Scientist: The target is an HTH deoR-type domain-containing protein from a Flavobacteriia bacterium: MYFLDKLNVLTQRLDAKYDVFKSKGRYLNERQKEIKEYLIINQPLKISDIAKRFENININTIKKDLQYMKKEQIIISVGKGKGTIYLIEKEK

The starting nanobody, numbered sequentially rather than by an antibody scheme, is: QVQLQESGGGLVQPGGSLRLSCAASGDISSIDFVGWYRQSPGKQRELVATILSSGDTHHVYSVKGRFTISRENAKNAWYLQMNSLKPEDTGVYYCHAGLDNGDNSWGQGTQVTVSS

This is the structural model for those sequences.
Amino acid sequence: MYFLDKLNVLTQRLDAKYDVFKSKGRYLNERQKEIKEYLIINQPLKISDIAKRFENININTIKKDLQYMKKEQIIISVGKGKGTIYLIEKEK
Amino acid sequence: QVQLQESGGGLVQPGGSLRLSCAASGDISSIDFVGWYRQSPGKQRELVATILSSGDTHHVYSVKGRFTISRENAKNAWYLQMNSLKPEDTGVYYCHAGLDNGDNSWGQGTQVTVSS
């Protein structure tokens, strides 16, 4: 039953992602929660603004956090390169 | 260092149109992006649209296809063209500028009322 086992795993993974989508912020670590809270208060922000707030964290770590939060539809980005801004958009 | 003044709000019937203007003064070259936000009674201020100095734009889903943000460089002004207005578009509309040093500037707001 190799095919049925893979289908069950895929189905379980899809169910988990649906639950995360309905419960925004559940899969954020503590640093990512702090970034989200900072965005809520101060958005829109550039990565340099976020890096200044979290100066004890490597900028590449912050970039990975933002990429993850964007993939999970918690934040959006506008523009490219150093001029990119980040913000939280509420779906209707 | 940057001052913003909105204008163009008013009362309009559903389906109507308005154009909001945002005039900037001060250190215009420091502006990295401009956005329009709106706030309805009892709700938090929410993004409507933004335009970067590069010309890249973003419109939130609820206004996409109806609203258009634009810039007129010769006048140091930004506009929000609002077409097909709905009662849920009612609120105070704010112009926002993000500056290259990380500072922000906000206008005082202009009221838009769409009455059925």

Colleague: Every structure and outcome here is a computed prediction, untested by experiment.

Scientist: Does leucine in place of His96, in the binder's CDR3, leave the target bound more firmly than the starting design does?

Colleague: No, less firmly, the prediction says. His96 has no consistent contact with the target, yet with leucine the complex cannot be modelled reliably. The contacts don't explain this loss, and the starting design remains the running best.

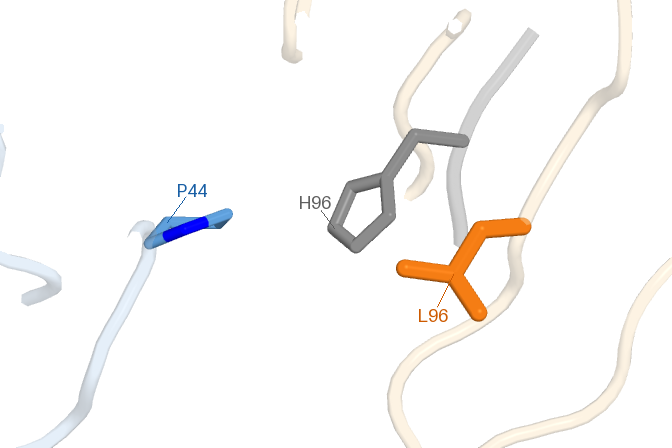
Leucine (orange) in place of His96 (gray), with the target's Pro44 (blue). Here and below, any dashes link polar atoms that lie close in one sampled model; the text counts only contacts that most of the models share.

Scientist: Does lysine in place of Asp100, also in CDR3, bring stronger binding?

Colleague: No, predicted binding about matches the running best, so Asp100 stays. Aspartate only grazes the target's Lys46, while the new lysine makes a backbone hydrogen bond to it. Side-chain charge seems to matter little here.

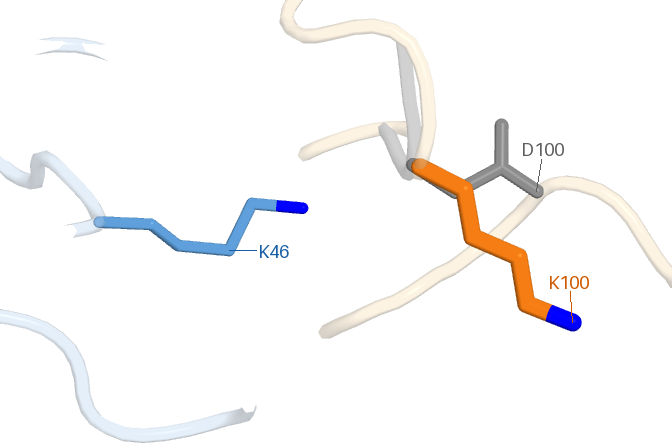
Lysine in place of Asp100, with the target's Lys46.

Scientist: True or false: valine in place of Asp32, in CDR1, would outperform the running best.

Colleague: False, it is predicted to underperform. Asp32 forms a salt bridge with the target's Lys46. Valine has no charge to offer that lysine, which may be why no dependable binding arrangement emerges.

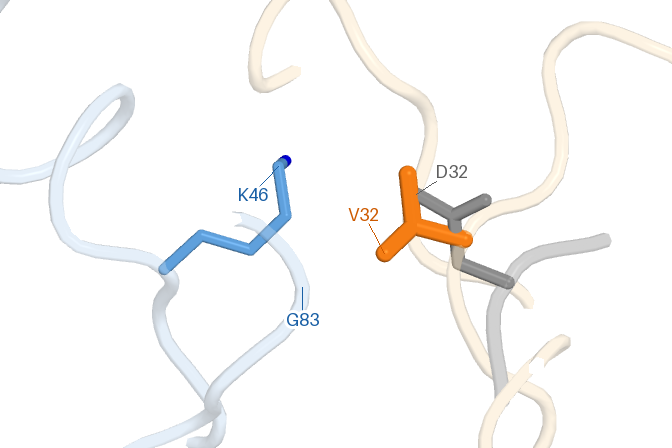
Valine in place of Asp32, with the target's Lys46 and Gly83.

Scientist: How does tyrosine in place of Asp32 change affinity?

Colleague: It probably lowers it, by the prediction, and the binder's placement becomes uncertain. A bulky, neutral ring apparently cannot replace the carboxylate that pairs with the target's Lys46.

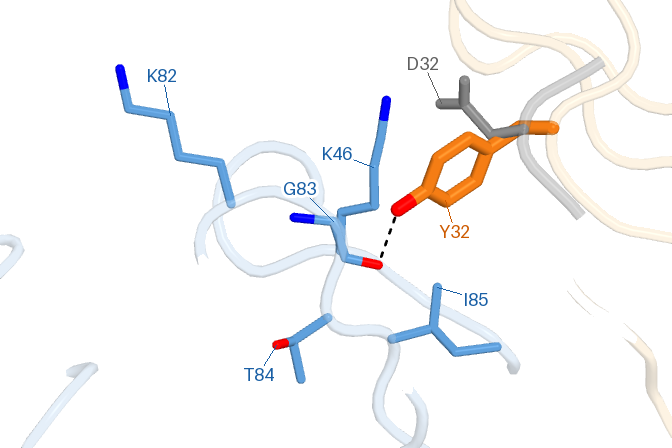
Tyrosine in place of Asp32, with the target's Lys46, Lys82, Gly83, Thr84 and Ile85.

Scientist: Sort glutamate in place of Asp32: stronger binder, weaker binder, or no change.

Colleague: Essentially no predicted change. Glutamate is longer but keeps the salt bridge to the target's Lys46, suggesting that charge matters more than exact reach. The running best keeps Asp32.

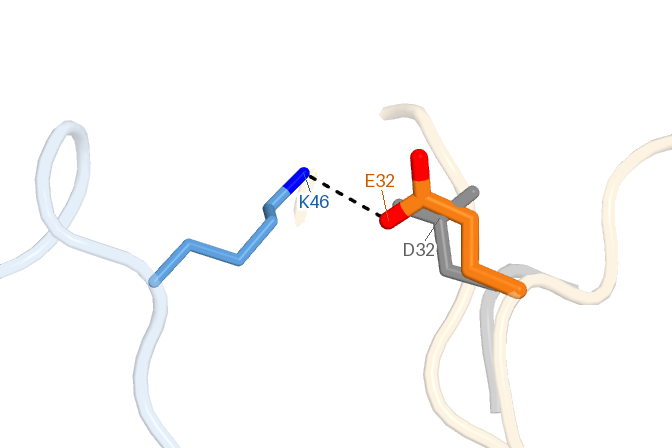
Glutamate in place of Asp32, with the target's Lys46.

Scientist: Does asparagine in place of Thr50, in CDR2, retain, exceed or fall short of the running best's binding?

Colleague: It falls far short in the prediction. Thr50 rests against the target's Ile85, whereas the asparagine variant has no trustworthy fit. A polar amide plausibly suits that hydrophobic surface less well than threonine with its methyl group.

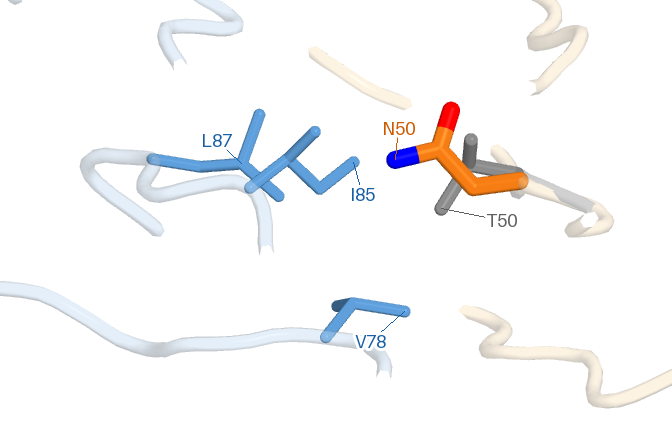
Asparagine in place of Thr50, with the target's Val78, Ile85 and Leu87.

Scientist: I'm curious whether glycine in place of Ser54, in CDR2, holds the target more firmly.

Colleague: No, about as firmly, as modelled. Neither residue keeps in contact with the target, so removing the hydroxyl probably costs little. Ser54 stays.

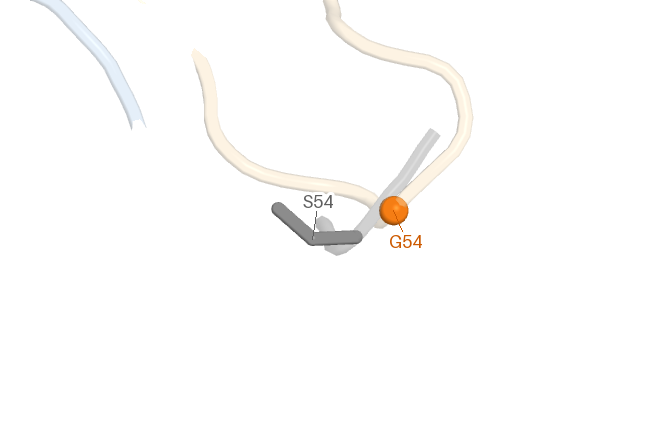
Glycine in place of Ser54, with no target residue near enough to draw.

Scientist: Does histidine in place of Gly102, in CDR3, strengthen binding?

Colleague: Yes, stronger binding is predicted, and this becomes the running best. Glycine merely brushes the target's Asp49. Histidine hydrogen-bonds to it and lies against the target's Ser48 and Lys52, so its polar ring seems to reach a helical surface that glycine cannot.

Elsewhere, the binder's Asp32 now packs against the target's Lys46, and the binder's Leu99 gains a backbone hydrogen bond to that lysine. The binder's Leu47 loses contact with the target's Leu87.

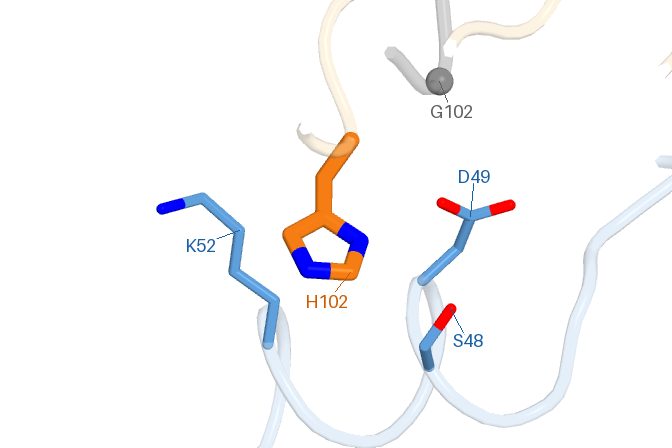
Histidine in place of Gly102, with the target's Ser48, Asp49 and Lys52.

Scientist: True or false: leucine in place of Phe33, in CDR1, would outperform this running best.

Colleague: False, it is expected to bind less well. Phenylalanine covers the target's Pro44, Lys46 and Ile85. Leucine keeps Pro44 and Ile85 but loses Lys46, so the ring's breadth probably counts as well as its hydrophobicity.

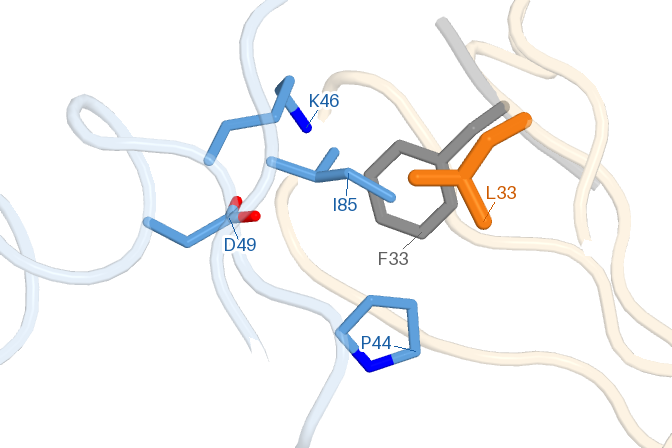
Leucine in place of Phe33, with the target's Pro44, Lys46, Asp49 and Ile85.

Scientist: What does aspartate in place of the binder's His102 do to affinity?

Colleague: It lowers predicted affinity. Aspartate forms salt bridges with the target's Lys46 and Lys52 and a hydrogen bond to its Ser48. But it also presses a negative charge against the target's Asp49, where histidine makes a hydrogen bond. That repulsion may outweigh the new attractions.

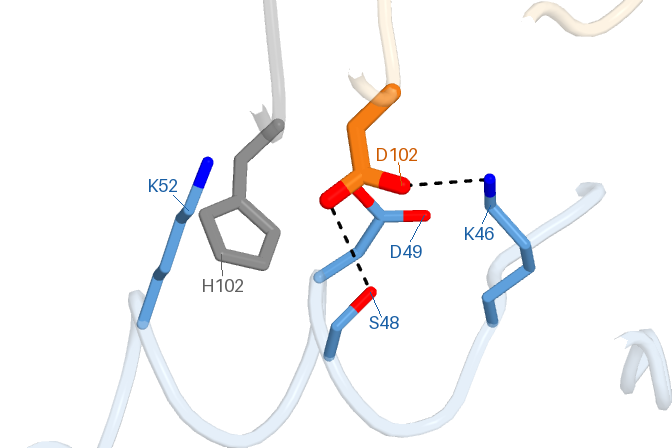
Aspartate in place of His102, with the target's Lys46, Ser48, Asp49 and Lys52.

Scientist: Which bin takes asparagine in place of the binder's Asp32: stronger, weaker or unchanged?

Colleague: Weaker, as computed. Asparagine still lies against the target's Lys46, but the salt bridge is gone. Because its shape is so close to aspartate's, this round points to charge, in agreement with valine, tyrosine and glutamate.

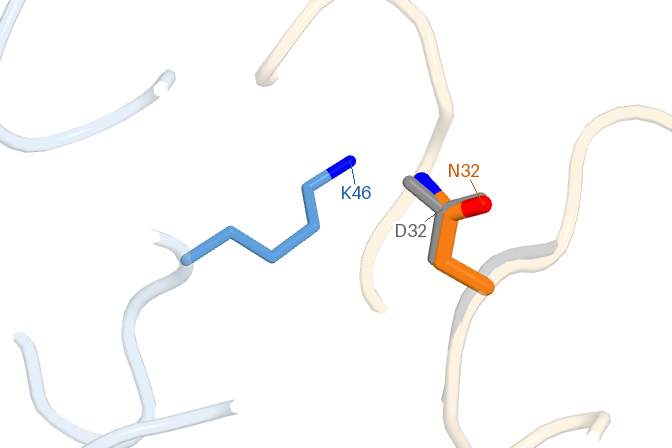
Asparagine in place of Asp32, with the target's Lys46 and the old binder laid onto the new pose.

Scientist: Determine whether tryptophan in place of His58, in CDR2, retains, exceeds or falls short of the running best's binding.

Colleague: It exceeds it in the prediction and is carried forward alongside His102. Like histidine, tryptophan contacts the target's Ile76, Val78 and Leu87 and hydrogen-bonds to its Glu89, but it also packs against that glutamate. The larger ring probably covers these hydrophobic strand residues better while still offering a hydrogen-bond donor. The binder's Lys64 also gains a salt bridge to Glu89.

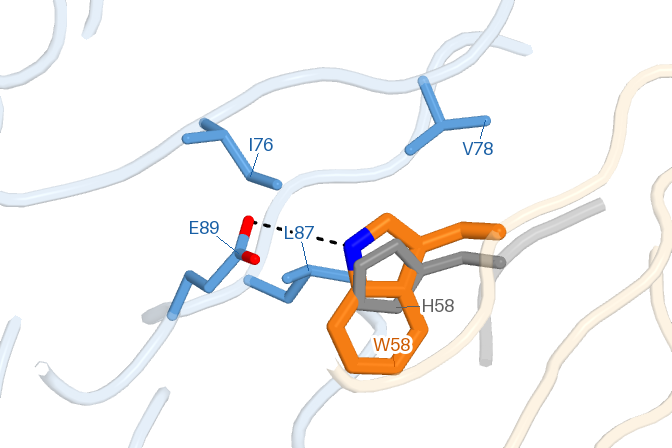
Tryptophan in place of His58, with the target's Ile76, Val78, Leu87 and Glu89.

Scientist: Is the target bound more firmly with tyrosine in place of the binder's Thr50?

Colleague: Yes, far more firmly by the prediction, and the mutation joins the running best. Threonine by now only skims the target's Pro44 and Ile85, while tyrosine settles against Pro44. Aromatic rings pair well with proline, and a preference for nonpolar surface here would also fit the asparagine result.

The gain may partly come from the framework, where Leu47 now meets the target's Gln43 and Leu87, and Tyr61 makes a backbone hydrogen bond to the target's Glu89. The salt bridge from the binder's Lys64 is lost.

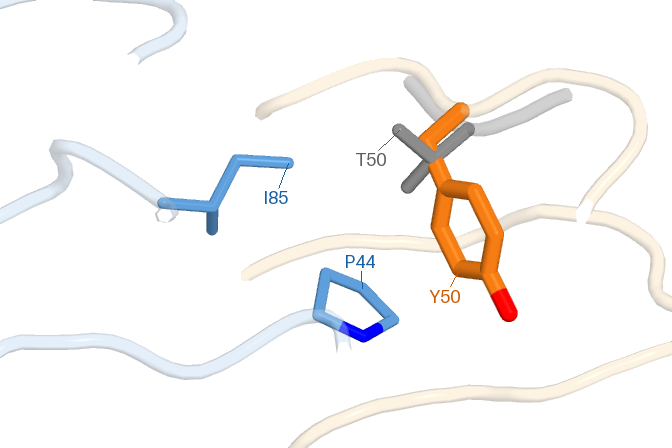
Tyrosine in place of Thr50, with the target's Pro44 and Ile85.

Scientist: Does methionine in place of the binder's Trp58 give stronger binding?

Colleague: No, predicted binding weakens sharply, and the binder can't be placed with confidence. Methionine is hydrophobic, but it probably cannot replace a broad ring over the target's Ile76, Val78 and Leu87, and its side chain has no donor for the target's Glu89.

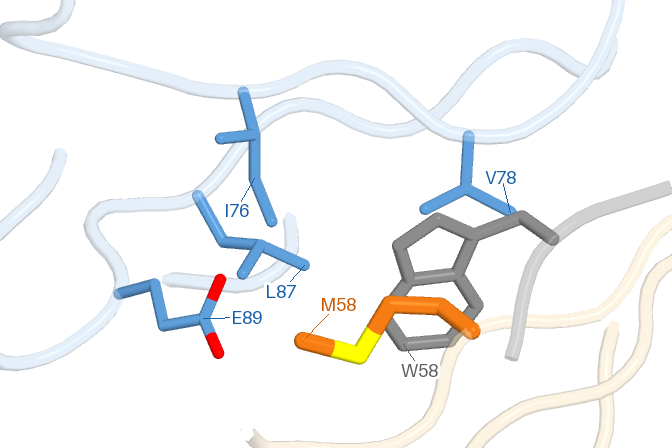
Methionine in place of Trp58, with the target's Ile76, Val78, Leu87 and Glu89.

Scientist: True or false: serine in place of Leu52, in CDR2, would beat the running best.

Colleague: False, it is predicted to do far worse. Leucine nestles against the target's Val78 and Ile85, and with serine no reliable complex appears. A small polar side chain likely leaves that greasy patch uncovered.

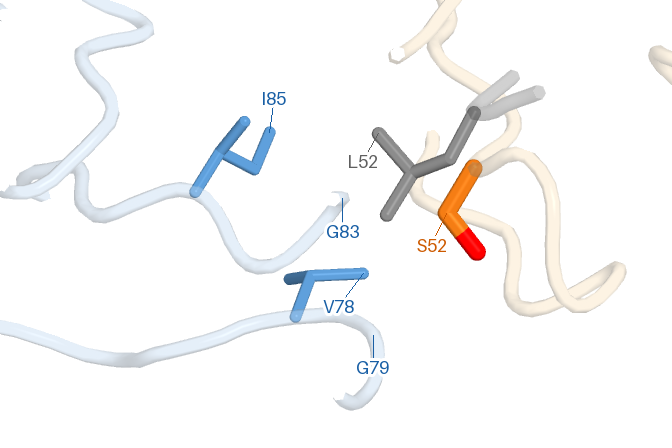
Serine in place of Leu52, with the target's Val78, Gly79, Gly83 and Ile85.

Scientist: How does serine in place of Leu99, in CDR3, affect affinity?

Colleague: It greatly lowers predicted affinity. The backbone hydrogen bond to the target's Lys46 survives, so local contacts don't explain the drop. Farther away, the binder's Trp58 and Tyr61 lose their hydrogen bonds to the target's Glu89, hinting that leucine helps set how the whole binder sits.

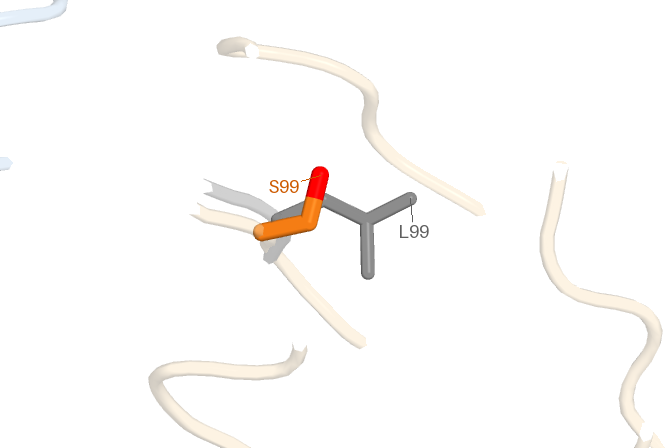
Serine in place of Leu99, with no target residue near enough to draw.

Scientist: Which design is best overall?

Colleague: The one with tyrosine in place of Thr50, tryptophan in place of His58 and histidine in place of Gly102. It is predicted to bind far better than the start, with a confidently modelled interface. Its sequence is: QVQLQESGGGLVQPGGSLRLSCAASGDISSIDFVGWYRQSPGKQRELVAYILSSGDTWHVYSVKGRFTISRENAKNAWYLQMNSLKPEDTGVYYCHAGLDNHDNSWGQGTQVTVSS

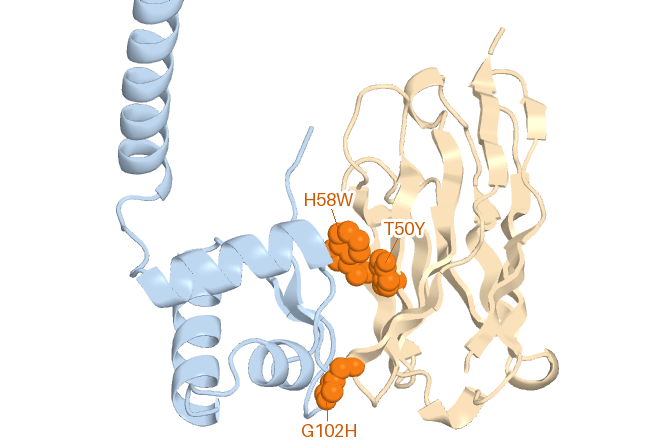
The final complex, with the target pale blue, the binder pale orange and its Tyr50, Trp58 and His102 side chains as orange spheres.

Scientist: What does this target want from a binder?

Colleague: The predictions favor broad nonpolar cover. On the binder, that means aromatic rings at 33 and 50 against the target's Pro44, leucine at 52 against its Val78 and Ile85, and tryptophan at 58 across its Ile76, Val78 and Leu87, with a hydrogen bond to its Glu89. They also favor an acidic side chain at 32 for the target's Lys46, histidine at 102 for its Asp49, and keeping Leu99 and His96, whose side chains may act indirectly. The binder's framework adds contacts through Tyr37, Leu47 and Tyr61.

They disfavor a neutral residue at 32, a negative charge at 102, small polar side chains at 50, 52 or 99, and giving up the rings at 33 or 58.